Client: The target is a phosphoesterase from Bacteroidota.

Target sequence: MKKIGIISDTHGFWDKAFKRYFSECDEIWHAGDIGHLNIIDQLKEIAPLKAVFGNIDNNIIRQEYQEDEVFEYKNQKIFITHIAGKLGSYYKNCREKIALHKPDILICGHSHICKVAYDKKHQLLYINPGAAGIIGFHKVRTIIRLELNDDGINNLEVIELKRKLS

Starting minibinder sequence: QPARPDGDFIVRIENYRPDEPRRVSYWSSDGRRVRSLEATPEQIEALFSKPDPEAKEAYLDALLRQ

Consultant: All structures and binding changes here are computed predictions, not measurements.

Client: What does p.Ile13Val do in the binder's first strand?

Consultant: It is predicted to strengthen binding greatly. Both residues make a backbone hydrogen bond with target Leu156, and binder Tyr16 loses its backbone bond to target Ile153, so the contacts do not explain the gain. This mutant becomes the working design.

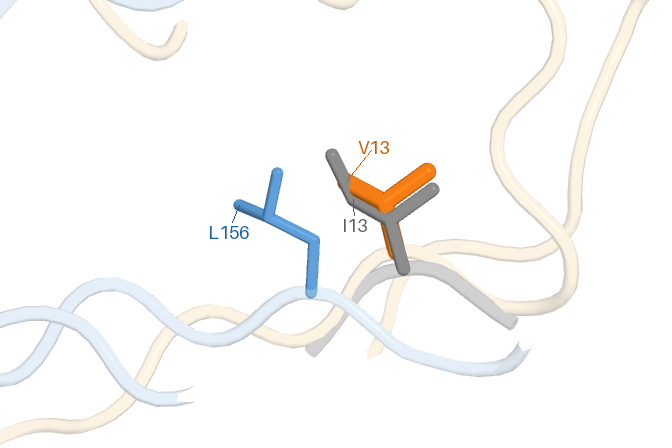
Binder p.Ile13Val beside target Leu156, with the old side chain gray, the new one orange and target residues blue. These views use one predicted model apiece and draw its polar contacts as dashes; the text goes by what most predictions agree on, which may be fewer bonds.

Client: And p.Glu14Tyr, next along that strand?

Consultant: Predicted affinity is about the same, so Glu14 stays. Either side chain only grazes target Asn154 and Asn155, although binder Tyr16 gains a backbone hydrogen bond with that Asn154.

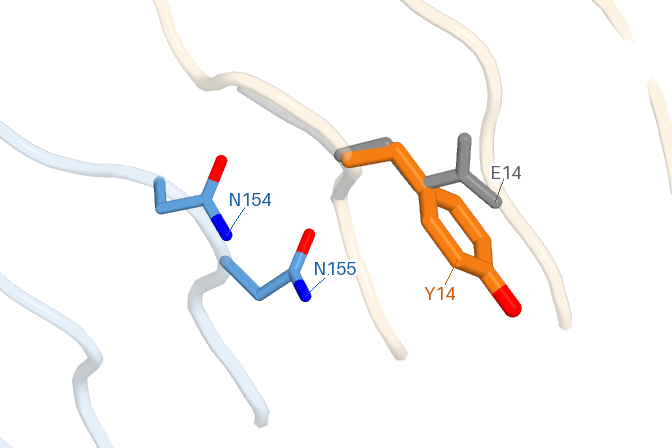
Binder p.Glu14Tyr beside target Asn154 and Asn155.

Client: What about p.Val13Asn?

Consultant: The calculation strongly disfavors it, and Val13 remains. The mutant cannot be placed reliably on the target, so its contacts are unknown. Polar asparagine may support this strand less well than the hydrophobic, beta-branched valine and isoleucine.

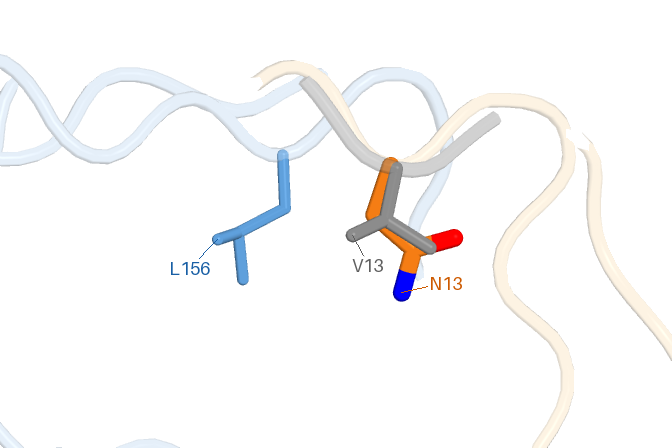
Binder p.Val13Asn with target Leu156.

Client: How does p.Phe48Glu fare in the binder's first helix?

Consultant: Predicted affinity decreases sharply. Phenylalanine rests against target Val116, Leu156 and Val158, whereas glutamate leaves them for a salt bridge with target Lys115. Binder Asn15 and Arg17 also lose hydrogen bonds to the target backbone. A charge pair apparently cannot replace covering this hydrophobic patch.

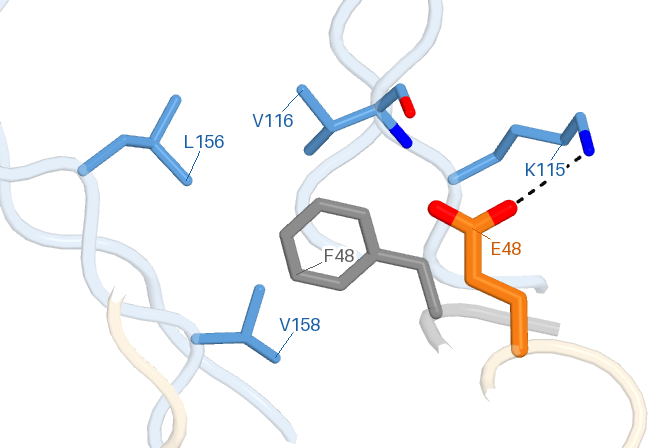
Binder p.Phe48Glu with target Lys115, Val116, Leu156 and Val158.

Client: And p.Phe48His at the same position?

Consultant: It is predicted to weaken binding greatly, so Phe48 stays. Histidine reaches only Val158 of the target patch, and the same hydrogen bonds disappear, despite new contacts from binder Tyr16 and Glu45. Its ring is probably too small and polar for this surface.

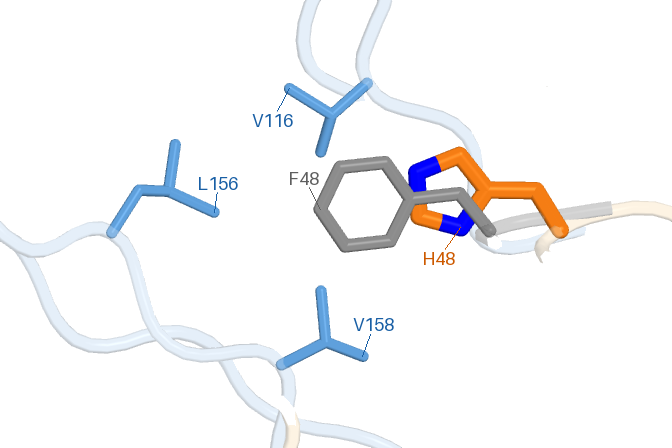
Binder p.Phe48His with target Val116, Leu156 and Val158.

Client: What happens with p.Lys56Gln in the binder's second helix?

Consultant: This mutant is strongly disfavored by the calculation and is set aside. Lysine lies against target Glu160 and forms a salt bridge with it, while neutral glutamine offers only a hydrogen bond. Losing the charge pairing and packing plausibly accounts for the drop.

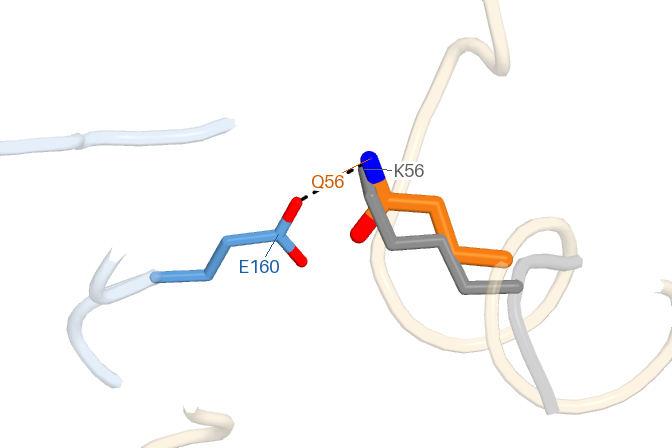
Binder p.Lys56Gln beside target Glu160.

Client: What of p.Tyr16Glu, in the loop after the binder's first strand?

Consultant: A large decrease in predicted affinity follows. Tyrosine nestles against target Leu125 and Ile153. Glutamate still touches Ile153 and bonds to its backbone, but loses Leu125, and binder Asn15 and Arg17 lose hydrogen bonds. The ring may help seat the whole loop.

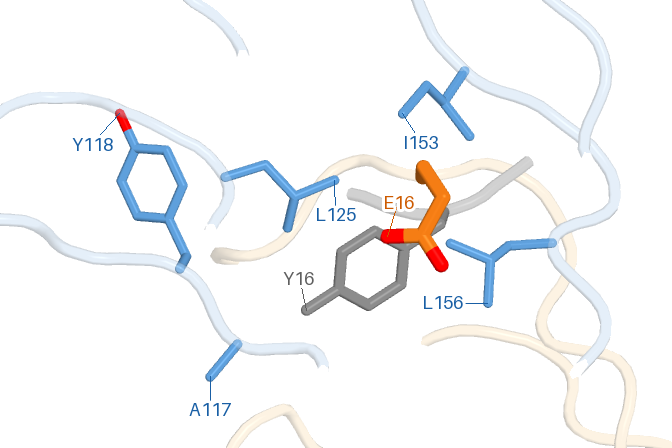
Binder p.Tyr16Glu with target residues including Tyr118, Leu125 and Ile153.

Client: How does p.Glu14Met compare with the working design?

Consultant: The calculation has no real preference, so Glu14 stays. Methionine also just brushes target Asn154 and Asn155, while binder Tyr16 regains its backbone bond with target Ile153. This side chain seems to matter little to the interface.

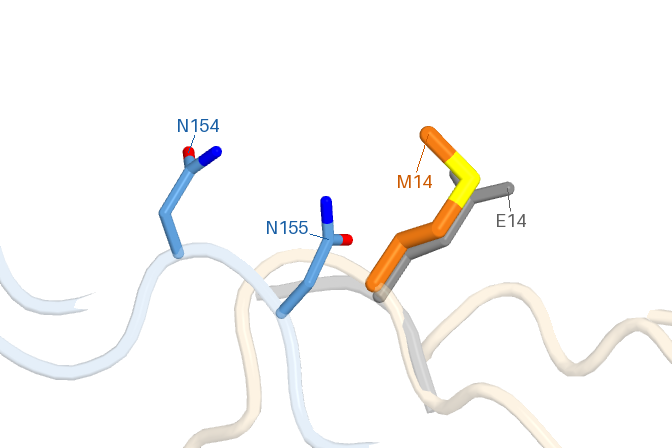
Binder p.Glu14Met beside target Asn154 and Asn155.

Client: And p.Arg12Phe in the same strand?

Consultant: Predicted binding is essentially unchanged, and Arg12 is retained. Phenylalanine still lies against target Asn155 and Glu157 but loses the salt bridge to the latter. New contacts, including a hydrogen bond from binder Tyr26 to target Glu160, may compensate, or the bridge may contribute little.

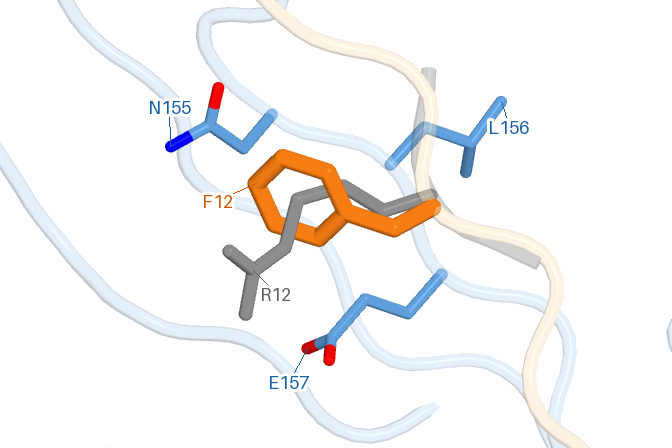
Binder p.Arg12Phe with target Asn155, Leu156 and Glu157.

Client: What does p.Asp8Glu do in the loop before that strand?

Consultant: It leaves predicted affinity about level, so Asp8 stays. Both acids form a salt bridge with target Arg20, hydrogen-bond to target Tyr21 and touch target Leu161. The longer one loses the bond to the backbone of target Lys162, with no evident net cost.

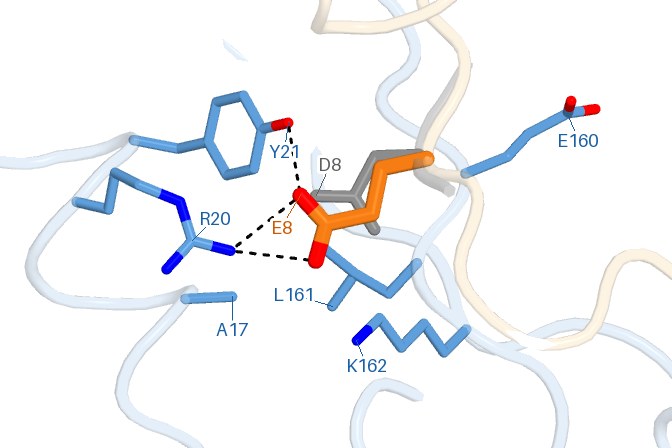
Binder p.Asp8Glu with target residues including Arg20, Tyr21, Leu161 and Lys162.

Client: How about p.Ile10Lys in the first strand?

Consultant: Binding is predicted to weaken greatly, so Ile10 remains. Isoleucine sits against target Glu157 and Ile159. Lysine keeps only the Ile159 contact and brings its positive charge near target Arg145, suggesting both repulsion and poorer packing.

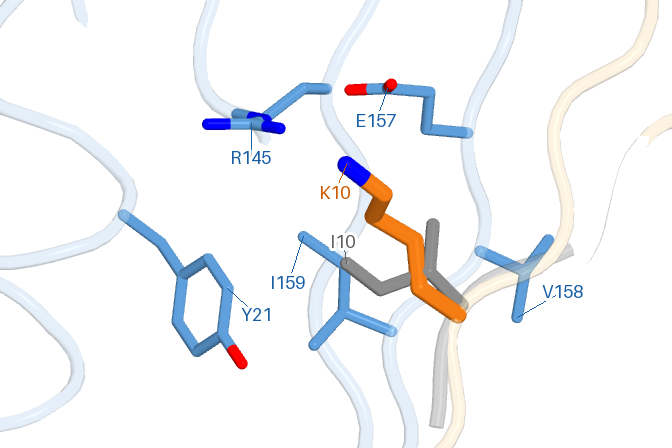
Binder p.Ile10Lys with target residues including Arg145, Glu157 and Ile159.

Client: And next to it, p.Val11Ile?

Consultant: The calculation rates it about the same, and Val11 stays. Both residues pair with target Val158 through a backbone hydrogen bond, which the slightly larger beta-branched side chain leaves intact.

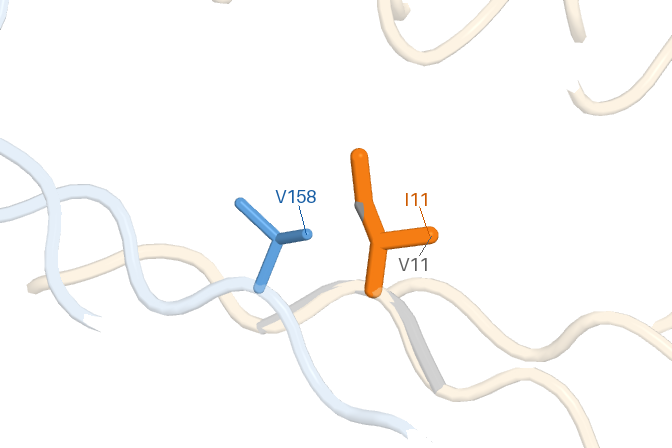
Binder p.Val11Ile beside target Val158.

Client: What does p.Tyr16Arg do?

Consultant: Predicted affinity falls steeply, so Tyr16 is kept. Arginine gives up target Leu125 and Ile153 and finds no lasting partner. Binder Asn15 and Arg17 lose hydrogen bonds, and binder Pro18 leaves target Tyr118. With either charge disfavored, this site probably needs tyrosine's hydrophobic ring surface.

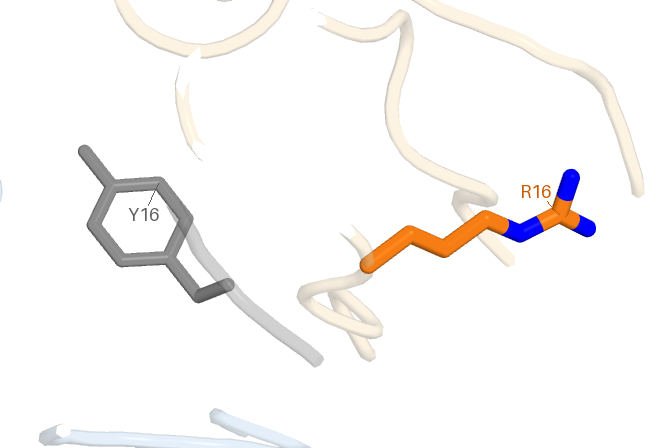
Binder p.Tyr16Arg, with the old binder laid onto the new pose and no target residue near enough to draw.

Client: What about p.Asp30Ala, in another binder loop?

Consultant: It is favored by the calculation and joins the working design. Neither residue has a persistent target contact. Elsewhere, binder Tyr16 gains a backbone bond with target Ile153 and binder Glu45 loses contact with target Ala117. That bond also appears in neutral mutants, so the gain has no clear explanation.

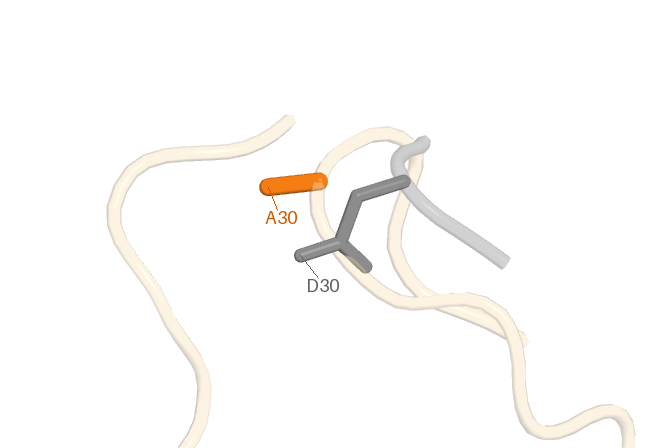
Binder p.Asp30Ala, with no target residue near enough to draw.

Client: How does p.Pro53Ser fare in the second helix?

Consultant: Predicted affinity increases, and the mutation is carried forward. Proline touches target Val140 and Glu160. Serine leaves Val140 but hydrogen-bonds to Glu160 through its hydroxyl and its backbone, where proline lacks an amide hydrogen. Binder Ser49 also gains a hydrogen bond to target Lys115. These bonds may outweigh binder Lys56 losing its packing and salt bridge with target Glu160.

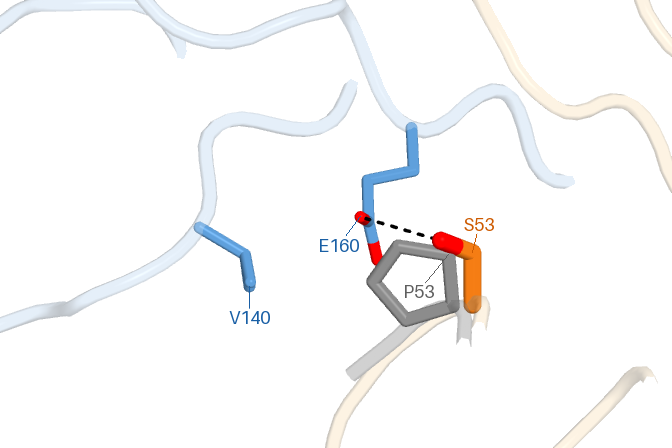
Binder p.Pro53Ser with target Val140 and Glu160.

Client: And p.Phe9Arg in the first strand?

Consultant: The calculation disfavors it heavily, so Phe9 stays. The backbone bond with target Glu160 persists, while binder Ser49 loses its bond to target Lys115 and binder Arg12 gains one to target Asn155. These shifts hardly explain so large a drop; perhaps phenylalanine supports the binder's own fold.

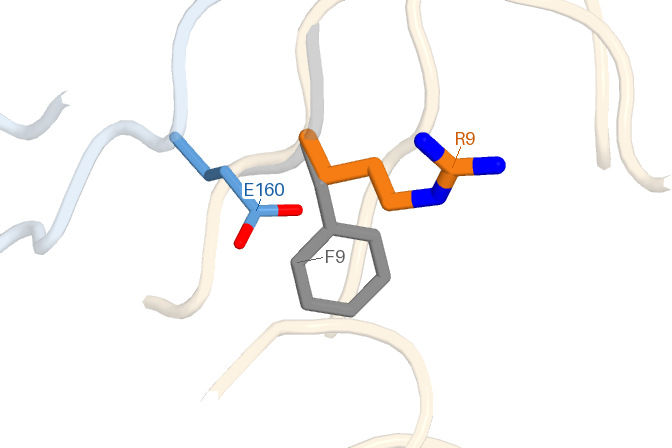
Binder p.Phe9Arg beside target Glu160.

Client: What does p.Gly7Asp do in the preceding loop?

Consultant: Predicted binding scarcely moves, and Gly7 remains. Glycine skims target Lys162, and aspartate only skims that residue and target Glu160. Binder Asp6 gains contact with target Lys164, to no apparent benefit.

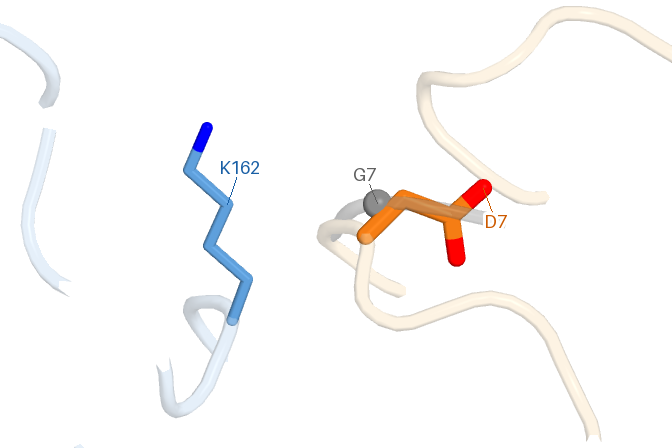
Binder p.Gly7Asp beside target Lys162.

Client: Which design comes out best overall?

Consultant: The one carrying p.Ile13Val, p.Asp30Ala and p.Pro53Ser. Its interface is confidently modelled, and it is predicted to bind far more strongly than the starting design.

Final sequence: QPARPDGDFIVRVENYRPDEPRRVSYWSSAGRRVRSLEATPEQIEALFSKPDSEAKEAYLDALLRQ

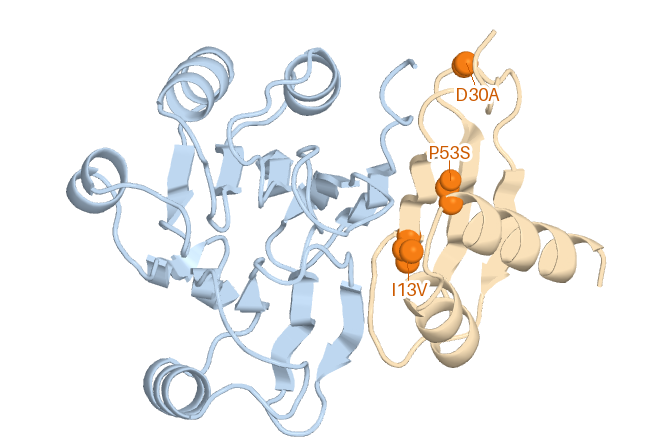
The whole final complex, with the target pale blue, the binder pale orange and side chains that differ from the start as orange spheres.

Client: So what does this target want from a binder?

Consultant: The predictions favor a binder strand that pairs with the target's backbone, through binder Phe9, Val11 and Val13 opposite target Glu160, Val158 and Leu156. Side chains matter even there: valine is preferred at position 13, while position 11 also accepts isoleucine.

Around that strand, they favor hydrophobic anchors: binder Phe48 over target Val116, Leu156 and Val158, binder Tyr16 against target Leu125 and Ile153, and binder Ile10 against target Ile159. Among polar contacts, either acid at binder position 8 suits target Arg20 and Tyr21, and binder Ser53 is favored as a hydrogen-bond donor to target Glu160. Alanine is preferred to aspartate at binder position 30, for unclear reasons, and positions 7, 12 and 14 tolerate the substitutions tried.

On the binder, the calculations argue against charge at position 16, glutamate or histidine at 48, positive residues at 9 or 10, and asparagine at 13. They also disfavor glutamine in place of Lys56, at least while position 53 is proline.